The target is a DUF2513 domain-containing protein from Eubacteriales.

Target sequence: MKRNFDLIRHILLKIEESDSERMTIDDFVTDEYSPKEISFHIRLLLDVNYIEATSIRTLGSPFEEFIVQRITMFGYEYLDSVRDPKIWTETKAKLQKATSSVSLEIVKSVATKIISGMLGI

Starting minibinder sequence: GFFYGVEIEKGNNTWVIAAIHDSETNELLALELEHNGEKLDPDDYDITFEIERLKDKKIKVTMTIIDKDGKETVLDYIADIHEIQ

Predicted complex (target, then binder):
């Protein structure tokens, strides 16, 4: 499954919007995103320490389940760089020219540079 | 009744829970419990369950474990349930 940076941004925004420290995969499901895709991206965010979550492997489930608690400091630094819709649109446009897959750190760096340009610093 | 088995991972802690509950009352009928690879004897603890039924034969569980010193551990998890007669 390919990384979907729109879904990563969606997950982080939904966690920030929620007052719950016990979000499940179903809290992130939309017409655009399946439970399996969400599970894959929550695993990615947990592995890079952008969120805190409990991981559950249960008998009979085709994908990993989660109880999502919060965004970490590292997760907020990323989210702050990409949260603005205009910044995010421009960030994606610049990343579209990449010839290979990019990391979350590269996405953050591009978004931060666009923000700095708009502020004149 | 119904049963489930889960492996729960948070930080450096891994829990393995296999449980059977009464389908009508949710009363615990059998429990196997491991923490970080060590089997725990359920009789050494006060253990309670809060169970919420979800769609698609899933449950959301809050399990509270109190040891003899009064130390409380709370585990939150999702499990797929399987019916038994």
């Amino acid at each position: 499954m390919k990384r979907n940076f729109d879904l990563i941004r969606h997950i982080l925004l939904k966690i920030e919007e929620s007052d719950s420290e016990r979000m499940t995969i179903d809290d992130f499901v939309t017409d655009e995103y399946s439970p399996k895709e969400i599970s894959f991206h929550i695993r990615l965010l947990l592995d890079v320490n952008y969120i805190e979550a409990t991981s559950i492997r249960t008998l009979g489930s085709p994908f990993e389940e989660f109880i999502v608690q919060r965004i970490t400091m590292f997760g907020y630094e990323y989210l702050d760089s990409v949260r603005d819709p205009k910044i995010w649109t421009e960030t994606k446009a610049k990343l579209q020219k990449a010839t290979s897959s990019v990391s979350l750190e590269i996405v953050k760096s591009v978004a931060t540079k666009i923000i700095s340009g708009m502020l004149g610093i | 009744g119904f049963f489930y088995g889960v492996e729960i991972e948070k930080g450096n802690n891994t829990w393995v829970i296999a449980a059977i509950h009464d389908s009508e009352t949710n009363e615990l009928l059998a429990l196997e419990l491991e923490h970080n690879g060590e089997k725990l004897d359920p009789d050494d603890y006060d253990i309670t369950f809060e169970i919420e039924r979800l769609k698609d034969k899933k449950i959301k569980v809050t399990m509270t474990i109190i040891d003899k010193d009064g130390k409380e551990t709370v585990l939150d998890y999702i499990a797929d349930i399987h019916e038994i007669q």

All structures and binding outcomes described here are computed predictions, and none comes from an experiment.

## Variant 1: I78V

I78V, in binder strand 6, scores below the starting design, which remains the reference. Ile78 rests against target Thr24, Glu65 and Ile67, whereas valine only grazes these residues and the nearby Ile56 and Thr58. Being one carbon smaller, it probably leaves this site underfilled.

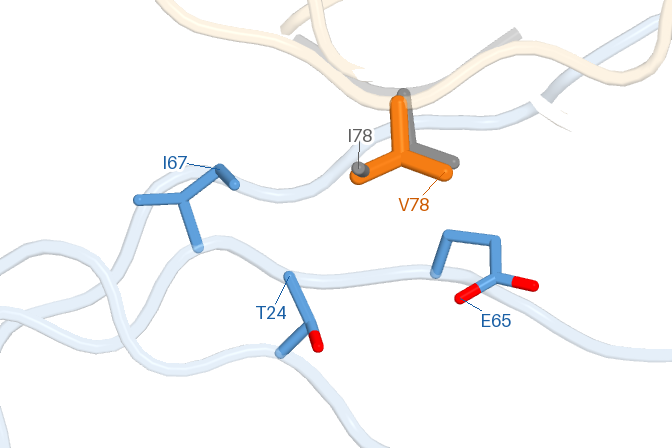
The I78V swap, with the old side chain in gray, the new one in orange and target Thr24, Glu65 and Ile67 in blue. The close-ups each come from a single predicted structure, whose polar contacts are dashed; only those that persist from model to model count as bonds in the text.

## Variant 2: K10R

In strand 1, K10R ranks worse than the reference and is dropped. Lysine and arginine both lie against target Thr54 and carry the same charge. Binder Ile78 loses its contact with target Glu65, which may contribute, but nothing at the swapped position explains the result.

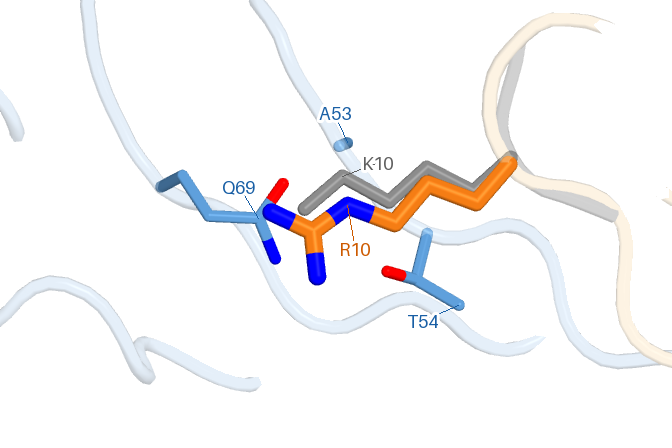
K10R beside target Ala53, Thr54 and Gln69.

## Variant 3: I78N

The I78N swap is expected to reduce affinity and is not kept. Asparagine gives up the isoleucine's packing and only brushes target Thr24 and Ile56, suggesting that a small polar group suits this site poorly. Elsewhere, binder Ile8 loses target Ile56 and binder Asp80 loses target Ser61. Binder Glu9 gains a salt bridge to target Arg43 but also approaches the like charge of target Glu64.

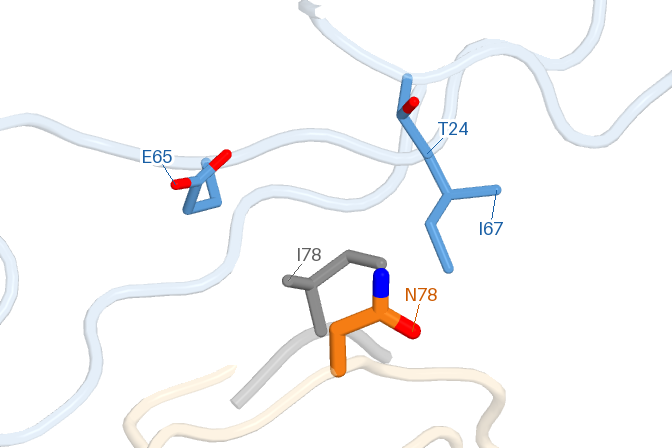
I78N with target Thr24, Glu65 and Ile67.

## Variant 4: H82Q

H82Q, in strand 6, underperforms in silico, so histidine stays. His82 lies against target Leu59 and hydrogen-bonds to its backbone, while glutamine makes no lasting contact. Binder Ile8, Asp76 and Ile78 also lose some packing. The flat ring may settle against the leucine more readily than a flexible amide does.

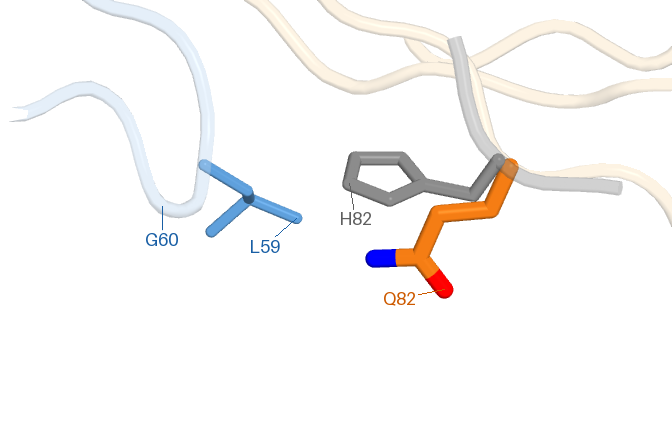
H82Q near target Leu59 and Gly60.

## Variant 5: K10P

With K10P, the design is far less likely to bind, by the model, and the reference stands. Lys10 contacts target Thr54, but the proline variant cannot be placed reliably on the target, so its contacts are unknown. Proline restricts the backbone and lacks an amide hydrogen. It plausibly distorts strand 1, where the adjacent Glu9 pairs with the backbone of target Ser55.

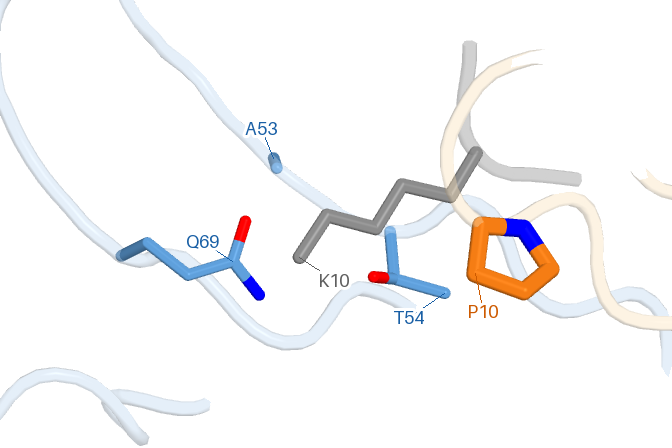
K10P with target Ala53, Thr54 and Gln69.

## Variant 6: K60F

K60F, in strand 5, outperforms the reference in silico and is carried forward. Lys60 hydrogen-bonds to the backbone of target Arg22, whereas phenylalanine sits against both Arg22 and target Ile67. Binder Asp76 and Ile78 lose their packing with those residues, respectively. An aromatic face suits both arginine and isoleucine, and covering them appears to outweigh the losses.

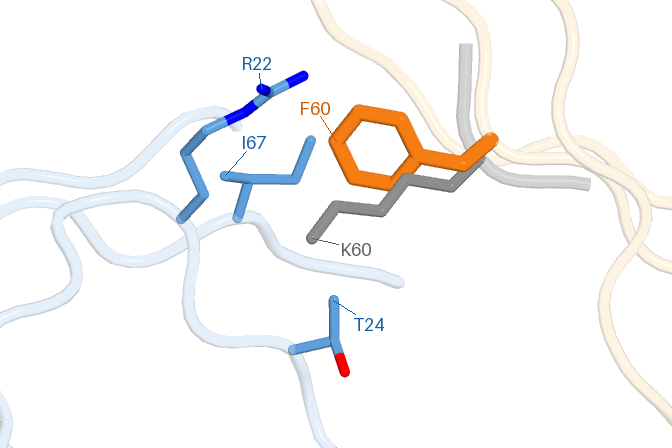
K60F among target Arg22, Thr24 and Ile67.

## Variant 7: I78W

I78W ranks far worse than the new reference and is discarded. Tryptophan keeps contact with target Glu65 but trades target Thr24 for Thr58. Also lost are the salt bridge from binder Lys58 to target Glu65, the hydrogen bond from binder Thr62 to target Arg22, and the contact of binder Ile8 with target Ile56. The large ring probably displaces its neighbors. Binder Glu9 again moves close to both target Arg43 and Glu64.

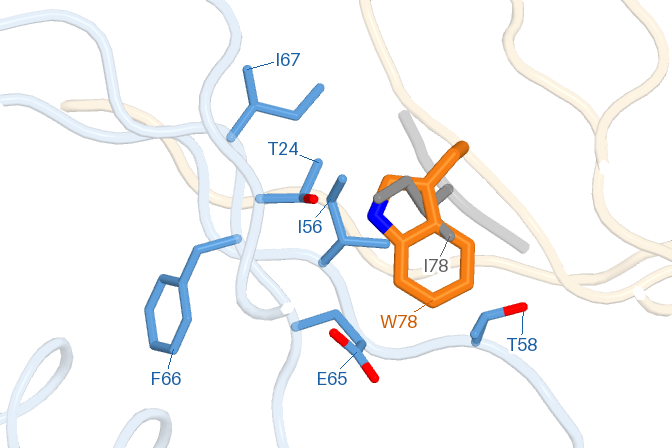
I78W with target Thr24, Ile56, Thr58, Glu65, Phe66 and Ile67.

## Variant 8: Y77L

Y77L, in strand 6, scores about level with the reference and is not adopted. Tyr77 leans on target Ile56, while leucine only skims target Ile56 and Ile67. The ring's contact therefore seems to contribute little.

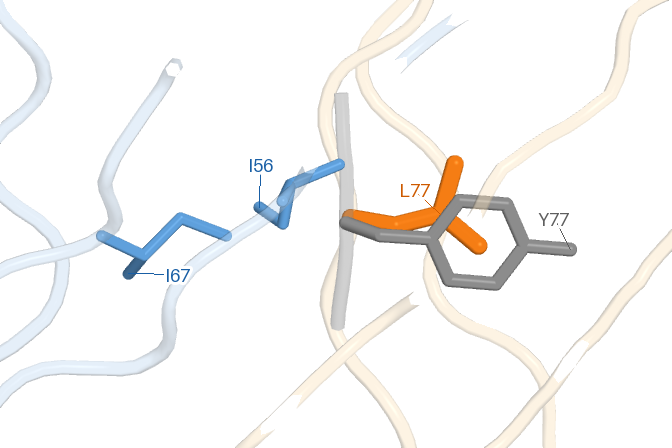
Y77L beside target Ile56 and Ile67.

## Variant 9: A79T

The strand 6 swap A79T leaves predicted affinity essentially unchanged, and alanine is retained. Both side chains make only glancing contact with target Thr58. The neighboring binder Asp80 loses its packing and backbone hydrogen bond with that threonine, and the contacts do not show why this is tolerated.

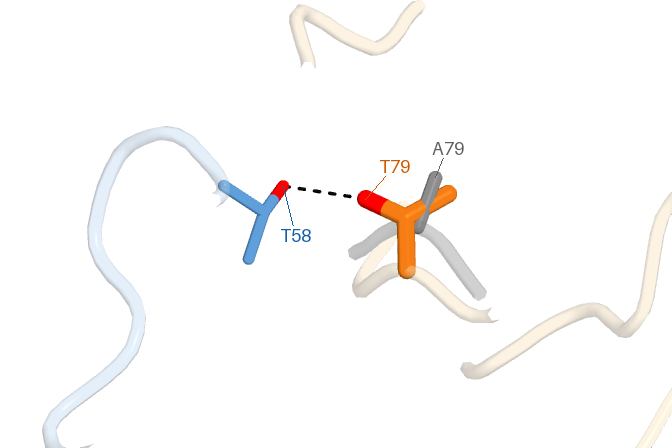
A79T near target Thr58.

## Variant 10: V6L

V6L, in strand 1, scores below the reference and is set aside. Val6 spans target Ile56 and Thr58, but leucine retains only Ile56. Backbone hydrogen bonds from binder Gly5 to target Leu59 and from binder Asp80 to target Thr58 disappear, as does the packing of binder Ile8, although binder Glu9 gains a salt bridge to target Arg43. Compact, beta-branched valine likely supports the strand pairing better.

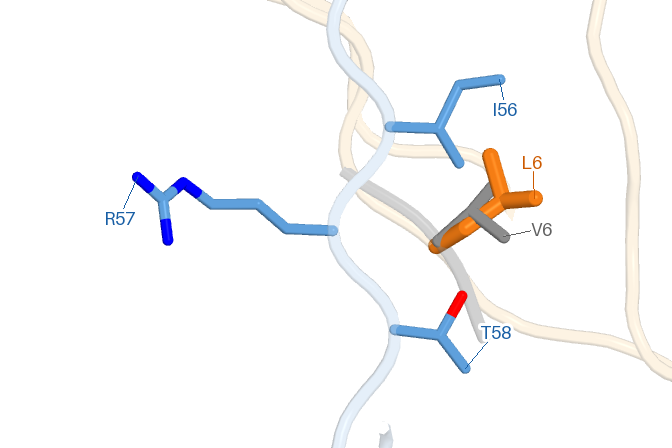
V6L along target Ile56, Arg57 and Thr58.

## Variant 11: D80L

D80L, in strand 6, is expected to enhance affinity and joins K60F in the reference. The backbone hydrogen bond to target Thr58 persists, while packing shifts from target Thr58 and Ser61 to the loop residues Gly60 and Ser61. Leucine may cover this loop without the cost of stripping water from a charged group.

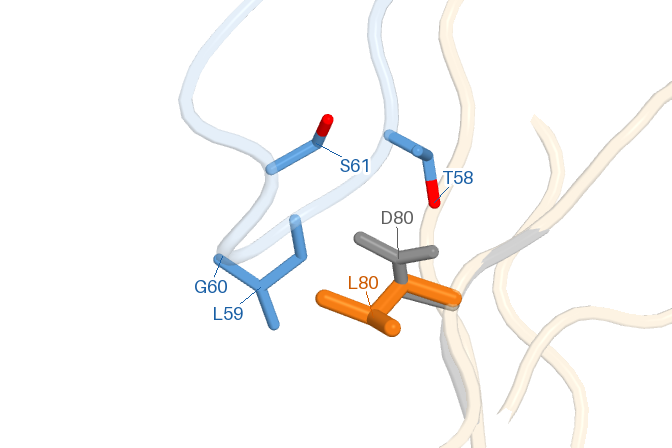
D80L with target Thr58, Leu59, Gly60 and Ser61.

## Variant 12: G5Y

G5Y, in strand 1, ranks better and becomes part of the reference alongside K60F and D80L. Tyrosine preserves the glycine's backbone hydrogen bonds to target Thr58 and Leu59 and adds packing against Leu59. The gain plausibly comes from covering this hydrophobic loop residue, and tyrosine's greater preference for strands may also help.

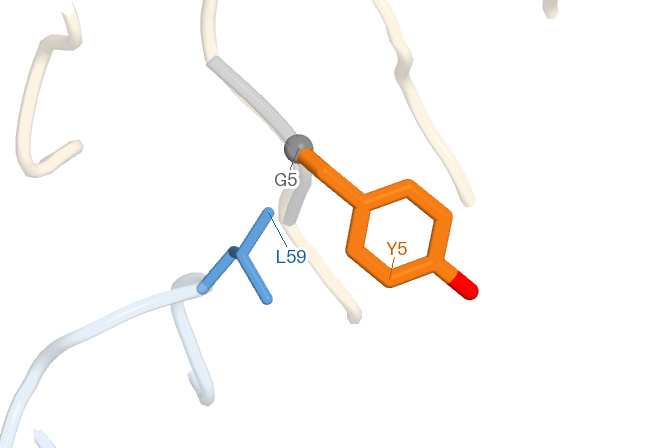
G5Y beside target Leu59.

## Variant 13: K58R

With K58R in strand 5, the design is about as likely to bind as the reference, by the model, and lysine stays. Arginine maintains the salt bridge to target Glu65 and adds one to target Asp26. Competition from water may limit the value of the extra pairing.

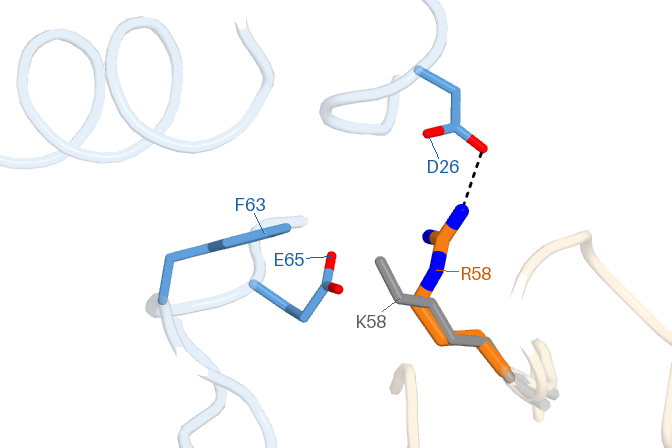
K58R with target Asp26, Phe63 and Glu65.

## Variant 14: I78L

I78L performs on a par with the reference in silico and is not carried forward. In the current reference, Ile78 contacts target Thr24, Glu65 and Ile67, and leucine does the same, though binder Phe60 loses a contact it now has with Thr24. Together with the valine, asparagine and tryptophan results, this suggests a preference for an aliphatic side chain of isoleucine's size.

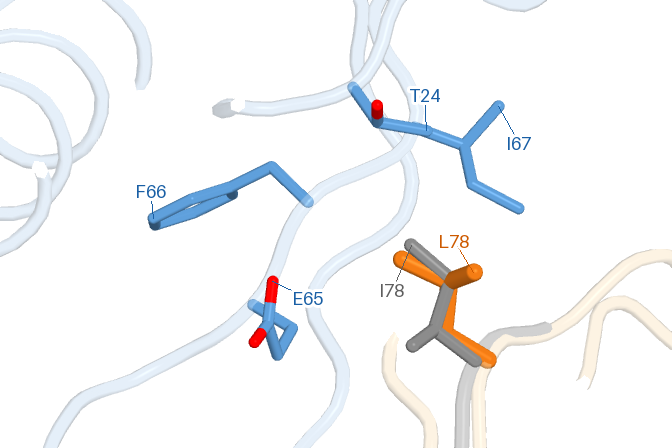
I78L among target Thr24, Glu65, Phe66 and Ile67.

## Variant 15: Y77T

Y77T ranks about even with the reference, which is unchanged. Threonine replaces the tyrosine's packing against target Ile56 with faint contacts to target Ile56 and Ile67. As with leucine, the result implies that this position does not need an aromatic ring.

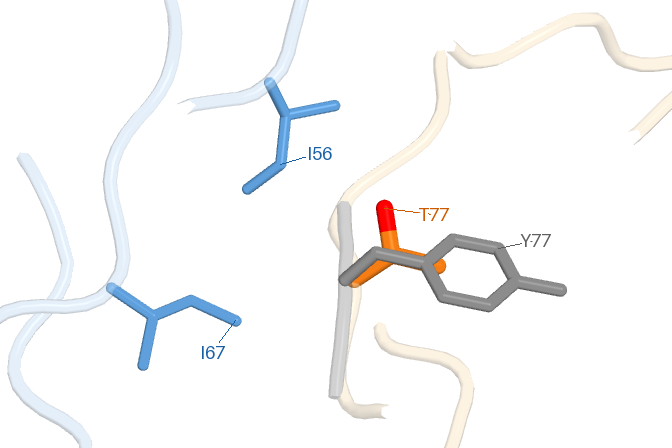
Y77T near target Ile56 and Ile67.

## Variant 16: F60D

F60D underperforms the reference in silico, and phenylalanine is kept. Aspartate forms a salt bridge with target Arg22 but gives up the ring's coverage of target Arg22, Thr24 and Ile67. Binder Thr62 also loses its hydrogen bond to Arg22. New packing by binder Phe3 with target Leu59 and by binder Asp76 with target Arg22 does not compensate. Covering this patch seems to matter more than matching its charge.

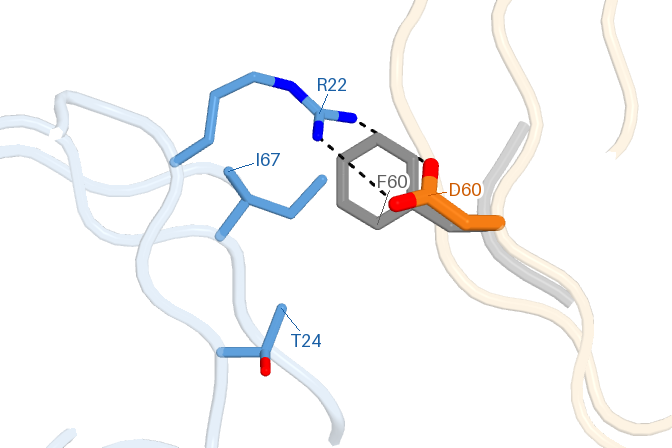
F60D with target Arg22, Thr24 and Ile67.

## Variant 17: K55R

K55R, in strand 4, has no clear effect on predicted affinity and is left out. Lys55 scarcely reaches target Asp26, whereas arginine forms a salt bridge with it. As with K58R, pairing with this aspartate brings no evident benefit.

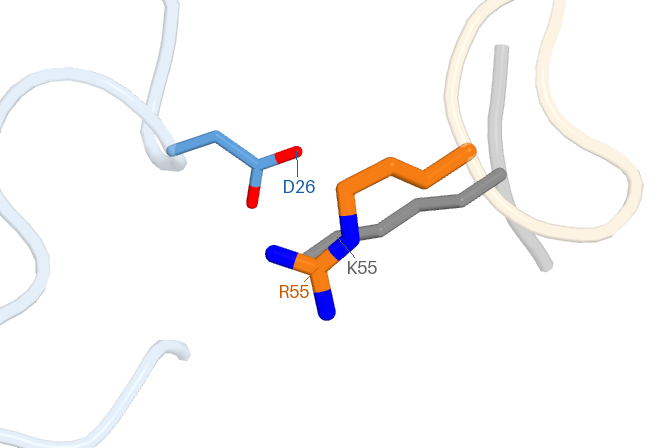
K55R beside target Asp26.

## Variant 18: F60W

F60W scores about the same as the reference, so Phe60 remains. Tryptophan covers target Arg22, Thr24 and Ile67, as phenylalanine does. Binder Thr62 loses its hydrogen bond to target Arg22, while binder Glu9 gains a salt bridge to target Arg43. The site appears to accept either aromatic side chain, with no advantage for the larger.

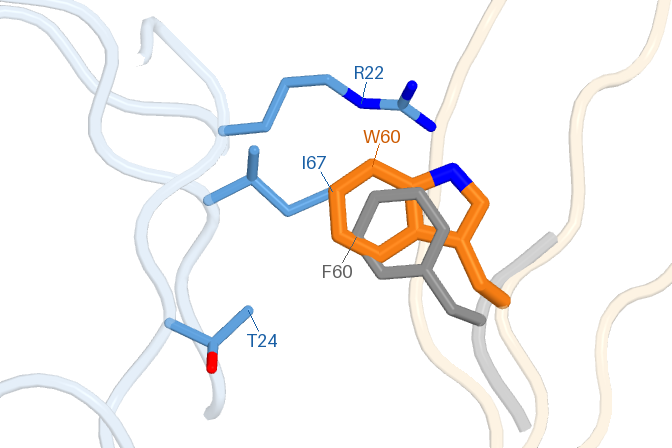
F60W among target Arg22, Thr24 and Ile67.

## Final design

The best design combines G5Y, K60F and D80L. It ranks far better than the starting design, and its interface is predicted with confidence.

Final sequence: GFFYYVEIEKGNNTWVIAAIHDSETNELLALELEHNGEKLDPDDYDITFEIERLKDKKIFVTMTIIDKDGKETVLDYIALIHEIQ

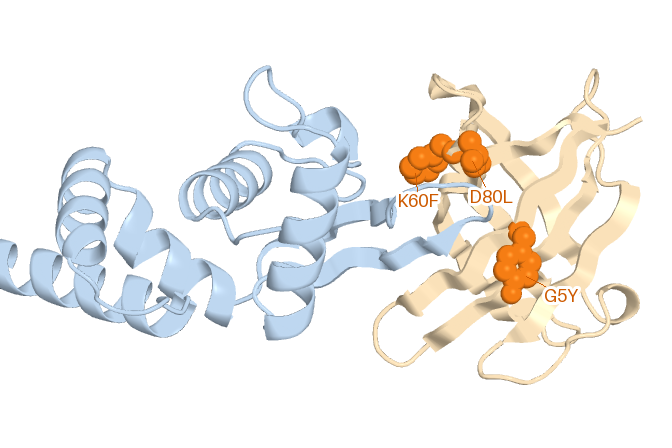
The whole final complex, with the target in pale blue, the binder in pale orange and the side chains changed by G5Y, K60F and D80L as orange spheres.

## What the predictions favor

The predictions favor a binder whose first strand pairs with the target backbone, joining binder positions 5, 7 and 9 to target Leu59, Arg57 and Ser55. Along this strand, valine is preferred to leucine at position 6 and lysine to arginine at position 10, where proline is strongly disfavored.

Around that pairing, the gains come from aromatic or aliphatic side chains that cover the target surface. These are tyrosine at binder position 5 against target Leu59, leucine at position 80 against target Gly60 and Ser61, and phenylalanine or tryptophan at position 60 over target Arg22, Thr24 and Ile67. Both charged residues tested at position 60 fare worse than phenylalanine. Binder position 78, facing target Thr24, Glu65 and Ile67, appears sensitive to size: isoleucine and leucine fit, while valine, asparagine and especially tryptophan are best avoided. At position 82, histidine, with its hydrogen bond to the target Leu59 backbone, is favored over glutamine.

Binder positions 77 and 79 tolerate the swaps tested, and extra salt bridges to target Asp26 add no clear predicted affinity. Overall, the predictions favor keeping the strand pairing intact and covering the adjacent target surface with hydrophobic side chains sized to each site.